# A nanobody against trehalose-phosphatase

The target is a gammaproteobacterial trehalose-phosphatase, possibly just one domain of it: TALRDEIAAELTSALEALPGCEMESKEMAFALNYRQAPQQQSAVLELAQRIVQRYQLLALQLGKCVVEIKPRGVNKGEEITAFMQEAPFA

The binder is a nanobody of 119 residues, starting as: QVQLAETGGGLVQPGGARTLSCAASESLDNLVLAGWYRQAPGKPRELVAEIKSDGTTKYGDSLKGRFTISRDNAANTVNLQMNNLAPEDTALYYCNALYREDGERFAYWGQGTQVTVSS

In silico complex, binder last:
């Protein structure tokens, strides 16, 4: 979608200032990988936090040397409804 | 789902003080980061203050020394003390909180509270 492409471009541009960090655009997530530059962890997390602050339908999930920006999950009773509200990853 | 409610806005005289309060519907135990942002008409939204779970604070560049952010775990509030207010501080002030829930982090925003500084 156009919104997804806009977010991807913003992330790609921001990561130019963070040597050793990569962005992978997955089917239902953006993965910001800093495995090759562990010292960039705080900067990568800060970038991802600003994105989810701007787009409240998204959430962060932290992994080993990676931060994922993905559609916001809900409790068990609302999973289907939240999935239909995930515009950037339609 | 966390709900945030801002209070404390209103009309204030130049040089005056205000405390804004952001009441969270959930305990602050899972709070990762909370903050206050503001937006004046025709301007982009800007950071006023942020406070992390470890107590670390950050303030917007133009607000040096006049504003203080704090949290009250017993009251479930994140507070902004504003001193020496000037007309340029007139804006809609928003509370934001990032919560850890089931291994993910979610951002929540309040509806905003208006602060208007006039003579």
């Amino acid at each position: 979608t156009a919104l997804r492409d806009e977010i991807a471009a913003e992330l790609t541009s921001a990561l130019e200032a963070l040597p050793g960090c990569e962005m992978e655009s997955k089917e239902m997530a953006f993965a910001l990988n800093y495995r090759q530059a562990p010292q960039q962890q705080s900067a990568v997390l800060e970038l991802a936090q600003r994105i989810v602050q701007r787009y409240q339908l998204l959430a962060l999930q932290l992994g080993k040397c990676v931060v994922e920006i993905k559609p916001r999950g809900v409790n068990k009773g609302e999973e289907i409804t939240a999935f239909m509200q995930e515009a950037p990853f339609a | 789902q966390v709900q945030l409610a801002e209070t404390g806005g209103g009309l204030v005289q130049p040089g005056g003080a205000r405390t804004l309060s952001c009441a969270a519907s959930e305990s602050l135990d899972n709070l990762v980061l909370a903050g206050w942002y503001r937006q004046a008409p025709g301007k982009p939204r800007e950071l006023v203050a942020e406070i992390k779970s470890d107590g670390t604070t950050k303030y917007g560049d133009s607000l040096k020394g006049r504003f203080t952010i704090s949290r009250d775990n017993a009251a479930n509030t994140v507070n902004l003390q504003m001193n020496n207010l000037a007309p340029e501080d007139t804006a809609l002030y928003y509370c934001n909180a990032l919560y850890r829930e089931d291994g993910e982090r979610f951002a929540y925003w309040g509806q905003g509270t208006q602060v208007t500084v006039s003579s």

The site joins a target helix carrying Gln49, Arg50 and Gln53 to a strand running from Ala59 to Leu62, with Lys70 and Arg72 nearby. The nanobody meets it mainly through its CDR3 loop. Numbering is sequential along each chain and follows no antibody scheme.

Every structure and binding effect here is computed rather than measured. Each design is built on, and compared with, the current lead, initially the starting nanobody.

## The flanks of CDR3

In the binder's CDR3, Leu98 rests against target Gln49, while Tyr108 only grazes target Gln56 and Arg72. What happens to predicted affinity with p.Leu98Asn and p.Tyr108Glu together? It falls sharply, and no reliable bound structure emerges. Both replacements swap a largely nonpolar side chain for a smaller, polar one, but either could be responsible.

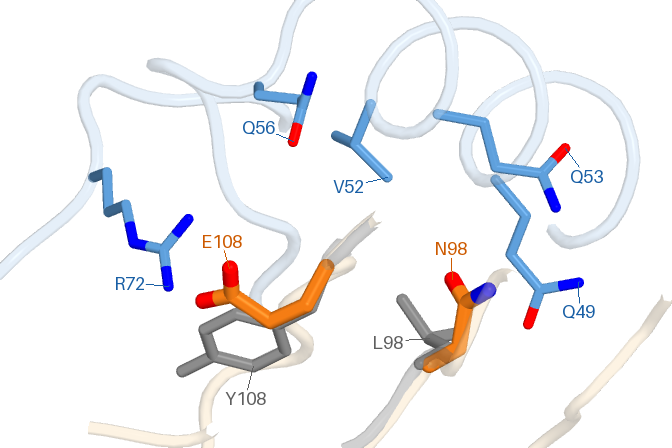
The replacements p.Leu98Asn and p.Tyr108Glu, laid onto the earlier pose near target Gln49, Gln53, Gln56 and Arg72, with old side chains gray, new ones orange and the target blue. Here and below, any dashes link polar atoms that lie close in one sampled model; the text goes by what most predictions agree on, which may be fewer bonds.

Now take binder Leu98, with its Gln49 contact, by itself. Is p.Leu98Glu bad news for binding? Yes, the prediction is far worse, again without a trustworthy pose. Partly burying a polar group costs it its water, so a need for nonpolar packing would fit the results with both glutamate and asparagine.

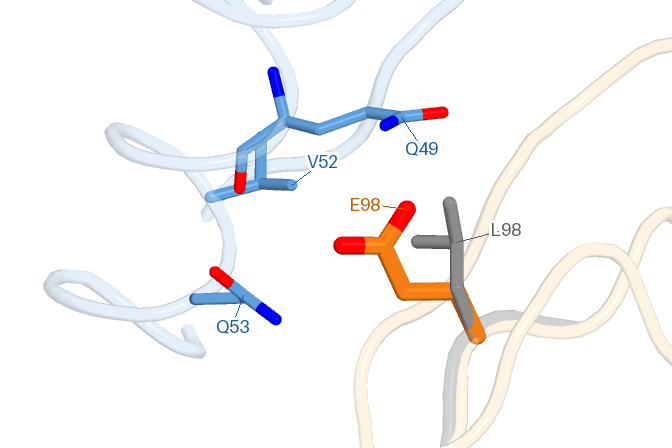
The replacement p.Leu98Glu, overlaid on the earlier pose beside target Gln49, Val52 and Gln53.

Also in CDR3, Asn96 hydrogen-bonds to and leans on target Gln53, and Phe106 lies against target Ala59 and Arg72. How does p.Asn96Arg with p.Phe106Leu look for binding? Very poor: predicted binding deteriorates greatly, and the docking becomes uncertain. Arginine may overfill a short polar contact, or leucine may be a poor substitute for a flat ring; this design cannot separate the two.

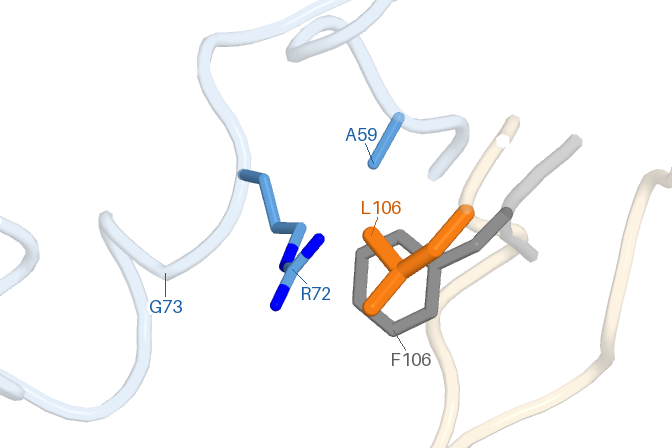
The replacement p.Phe106Leu near target Ala59, Arg72 and Gly73.

## Facing the helix

Over in the binder's CDR1, Leu33 just brushes target Gln49. Is p.Leu33Phe harmful or helpful? Very helpful, the prediction suggests, and this design becomes the current lead. The ring lies across target Gln49, Arg50 and Gln53, and binder framework Tyr37 gains packing against Gln53. Those target side chains have polar tips but hydrocarbon stems, and a broad ring probably covers stems that leucine hardly reaches.

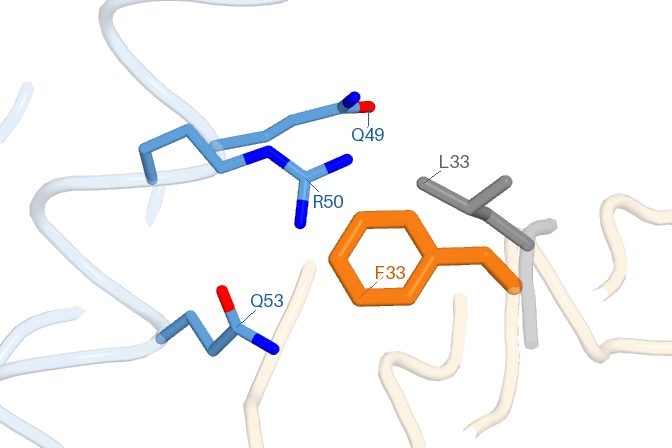
The replacement p.Leu33Phe with target Gln49, Arg50 and Gln53.

Binder Ala107, in CDR3, touches target Gln53 and hydrogen-bonds through its backbone to target Arg72. Is predicted binding lower or higher after p.Ala107Gly? Higher, so glycine joins Phe33 in the current lead.

The backbone bond survives, but the Gln53 contact goes, as does the packing of binder Tyr37, Glu104 and Tyr108 on target Gln53, Lys70 and Arg72, respectively. Lost contacts do not explain a gain. Perhaps space is tight enough that even a methyl group causes strain.

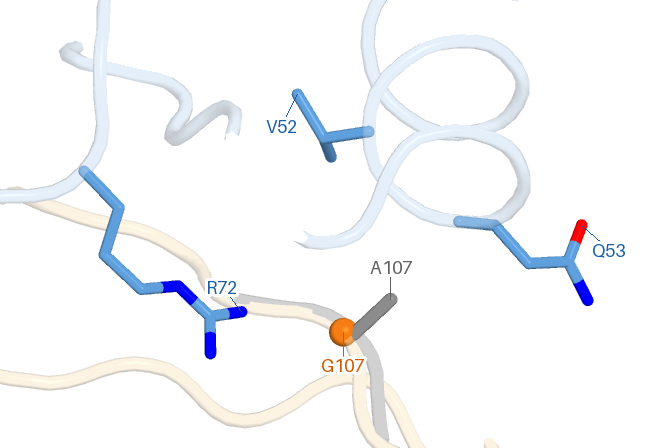
The replacement p.Ala107Gly among target Val52, Gln53 and Arg72.

## CDR3 and the target strand

Binder Arg105 links two parts of the target: it hydrogen-bonds to Gln49 on the helix, while packing against Leu60 and pairing with it backbone to backbone. Is the p.Arg105Leu variant worth pursuing? No, it is predicted to bind worse. Leucine keeps the backbone pairing and touches both residues, but the hydrogen bond to Gln49 is gone. Packing alone apparently cannot replace arginine's polar tip.

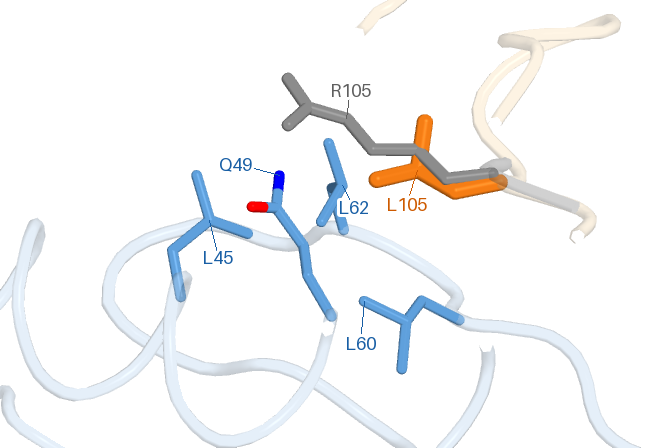
The replacement p.Arg105Leu beside target Leu45, Gln49, Leu60 and Leu62.

Arg100, in the same binder loop, has no lasting contact with the target. How does predicted affinity respond to p.Arg100Ile? It holds about steady, and the current lead stays. Isoleucine makes no lasting contact either. Elsewhere, binder Arg105 and Tyr108 gain packing on target Leu62 and Arg72, while binder Gly103 loses its backbone bond to Leu62, shifts that may offset each other.

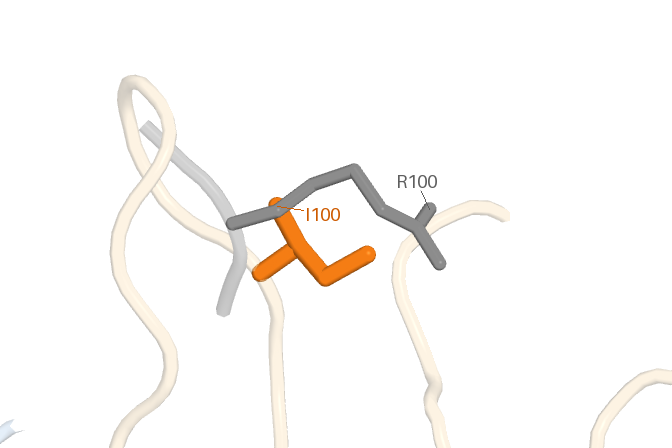
The replacement p.Arg100Ile, with no target residue near enough to draw.

In the current lead, Gly103 of CDR3 still makes that backbone bond to target Leu62, while Thr56 of CDR2 makes no steady contact. Is p.Thr56Ser with p.Gly103Asp bad news for binding? No, predicted binding improves, and both are carried forward.

Asp103 keeps the backbone bond and adds a hydrogen bond to target Gln61, whose amide is a natural donor to a carboxylate. Ser56 stays out of contact. That makes aspartate the likelier contributor, though neither replacement is tested alone.

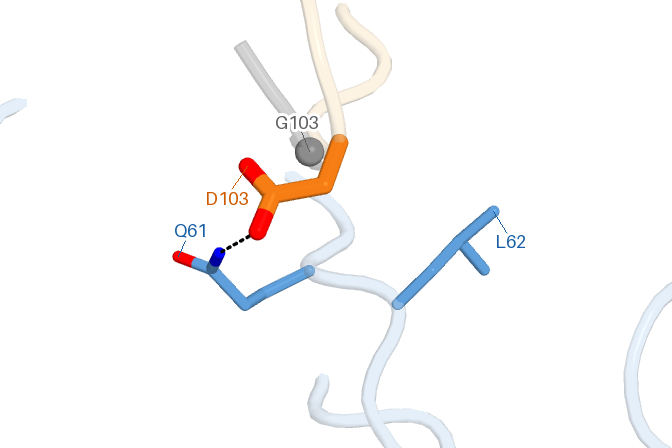
The replacement p.Gly103Asp with target Gln61 and Leu62.

Return to binder Phe106, nestled against target Ala59 and Arg72. How does p.Phe106Trp look for binding? The outlook is poor, with a steep predicted decline and no dependable pose. The double ring may be too large for the space. Together with the earlier leucine design, which also changed Asn96, this suggests a fit specific to phenylalanine.

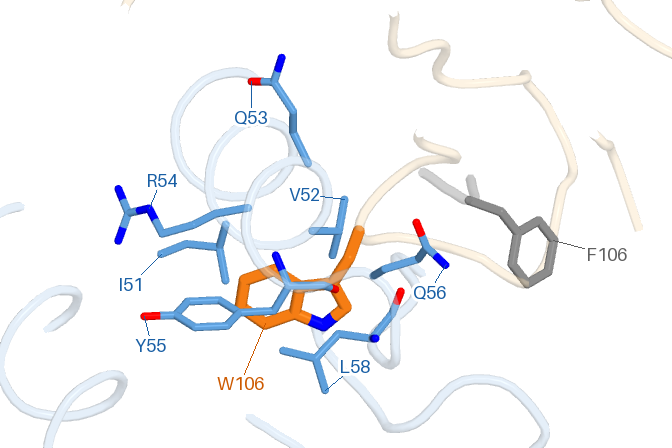
The replacement p.Phe106Trp, laid onto the earlier pose near target Val52, Gln53, Gln56 and Leu58.

## CDR1 and CDR2

Binder Phe33 covers target Gln49, Arg50 and Gln53, while binder Lys58, in CDR2, sits near the like charge of Arg50. Are p.Phe33Tyr and p.Lys58Tyr together harmful or helpful? Very harmful, by prediction.

Tyr33 hydrogen-bonds to the backbone of target Gln49 and still packs on Gln49 and Gln53, but leaves Arg50. Tyr58 makes no steady contact, and binder Asp103 and Glu104 gain packing on target Gln61. Losing the cover over Arg50 may matter, but the contacts hardly explain so large a drop, and either replacement could cause it.

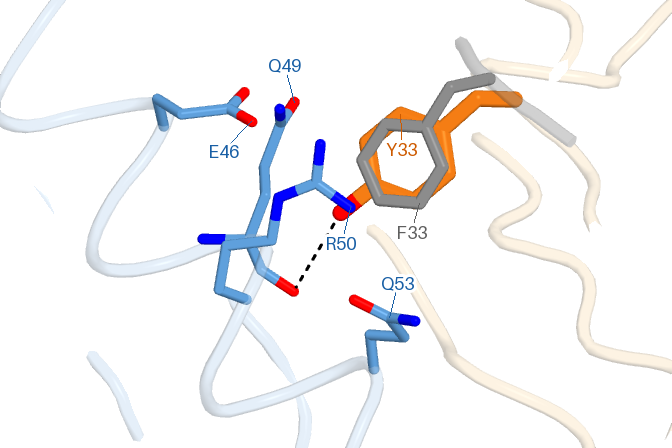
The replacement p.Phe33Tyr near target Glu46, Gln49, Arg50 and Gln53.

Next door in the binder's CDR1, Val32 has only a glancing contact with target Gln49. Is predicted binding lower or higher after p.Val32Tyr? Much lower. Tyrosine finds no steady partner on the target. Losing so faint a contact explains little; the ring might instead disturb the loop that positions Phe33.

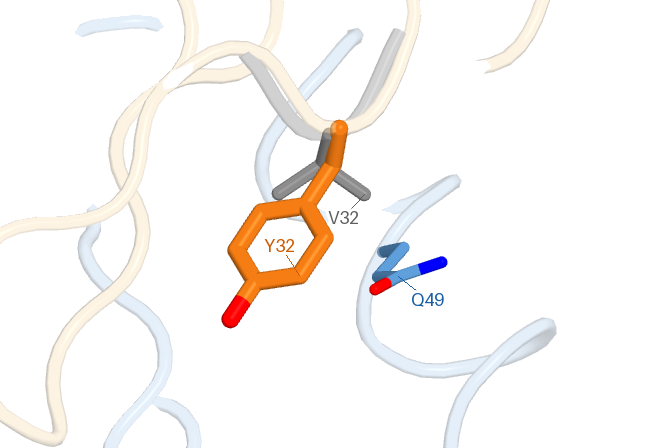
The replacement p.Val32Tyr near target Gln49.

## CDR3 between helix and strand

Consider binder Arg105 again, hydrogen-bonded to target Gln49 and paired with target Leu60. Is p.Arg105Lys worth pursuing? No, it is expected to bind far worse, and its placement on the target is unresolved. Positive charge alone seems insufficient: lysine and leucine both lack arginine's reach and flat, hydrogen-bonding guanidinium group. Leucine may suffer less because it packs well without bringing a charge that needs a partner.

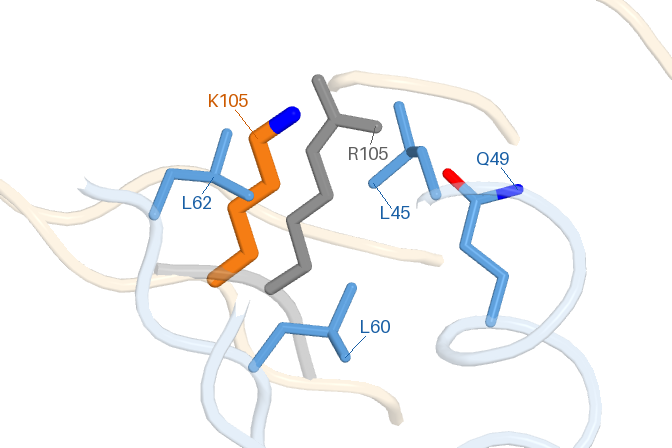
The replacement p.Arg105Lys beside target Leu45, Gln49, Leu60 and Leu62.

Binder Glu50, in CDR2, forms a salt bridge with target Arg50, and binder Gly107 holds target Arg72 through its backbone. What do p.Glu50Gln and p.Gly107Phe together do to predicted affinity? It drops steeply, leaving no credible pose. Glutamine removes the bridge's negative charge, and phenylalanine adds bulk where glycine outperforms alanine. Either could account for the result.

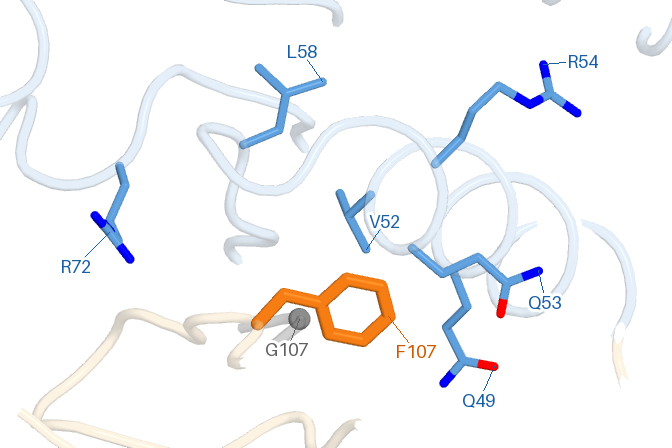
The replacement p.Gly107Phe amid target Gln49, Val52, Gln53 and Arg72.

Suppose Glu50 stays, and only binder Gly107, with its backbone bond to target Arg72, changes. Is p.Gly107Trp bad news? Yes, predicted binding is much weaker, and no convincing complex forms. The backbone probably has to approach the target closely here, leaving no room for an indole ring.

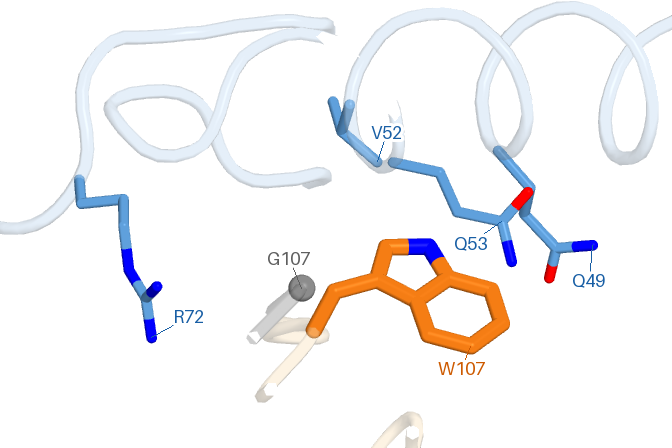
The replacement p.Gly107Trp amid target Gln49, Val52, Gln53 and Arg72.

The neighboring binder residue, Tyr108, only skims target Gln56 and Arg72. How does p.Tyr108Arg look for binding? Poor: the computed loss is large, and the pose is in doubt. Repulsion from Arg72 is conceivable, but the design with oppositely charged glutamate here also fares badly, albeit alongside p.Leu98Asn. A role for the ring in supporting CDR3 would fit both, though its light target contacts do not establish that.

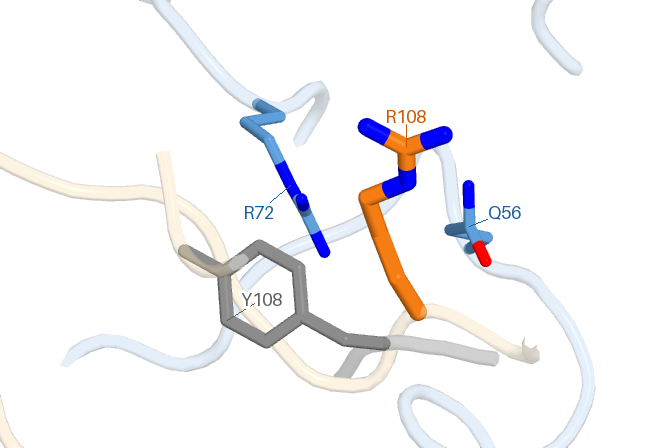
The replacement p.Tyr108Arg, overlaid on the earlier pose near target Gln56 and Arg72.

At binder Gly107, still bonded through its backbone to target Arg72, leucine offers a side chain of intermediate size. Is p.Gly107Leu harmful or helpful? Strongly harmful in the prediction, with no secure pose. Crowding would explain the whole series: glycine does best, alanine is tolerated, and the designs with leucine, phenylalanine or tryptophan do far worse.

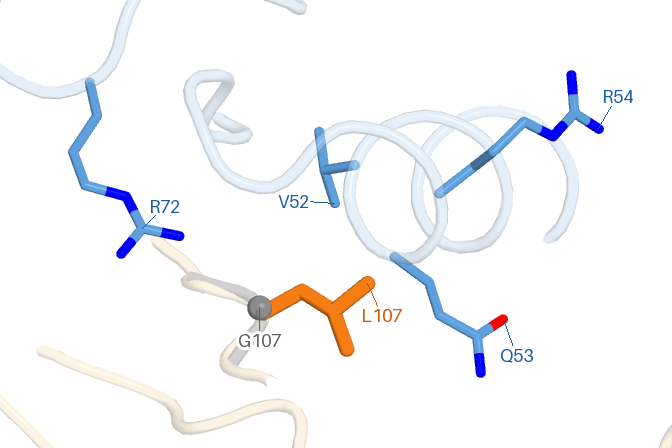
The replacement p.Gly107Leu, laid onto the earlier pose near target Val52, Gln53, Arg54 and Arg72.

## The whole interface

The best design overall carries p.Leu33Phe, p.Thr56Ser, p.Gly103Asp and p.Ala107Gly. It has a confidently modelled interface and is predicted to bind far better than the start.

Its sequence is: QVQLAETGGGLVQPGGARTLSCAASESLDNLVFAGWYRQAPGKPRELVAEIKSDGSTKYGDSLKGRFTISRDNAANTVNLQMNNLAPEDTALYYCNALYREDDERFGYWGQGTQVTVSS

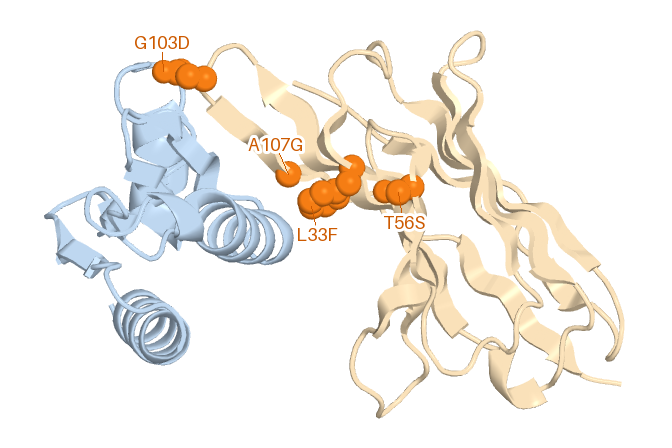
The final complex, with the target pale blue, the binder pale orange and side chains that differ from the start as orange spheres.

So what does this target want? Along its helix, the predictions favor nonpolar cover from binder Phe33 over Gln49, Arg50 and Gln53, and from binder Leu98 against Gln49. Binder Tyr37, Asn96 and Trp109 add hydrogen bonds to target Gln53, and binder Glu50 pairs with target Arg50, though none of these is tested alone.

Along the strand, they favor backbone pairing from binder positions 103 and 105 to target Leu62 and Leu60. Position 105 prefers arginine, which also reaches target Gln49, and position 103 probably benefits from aspartate facing target Gln61. Binder Glu104 supplies salt bridges to target Lys70 and Lys76. Around target Arg72, the preferred binder residues are Phe106, Gly107 and Tyr108.

The predictions argue against bulk at binder position 107, tryptophan at 106, tyrosine at 32, charge at 98 or 108, and even the conservative lysine at 105. The favored binder covers the helix with a ring and leaves its CDR3 backbone room to lie close against the target.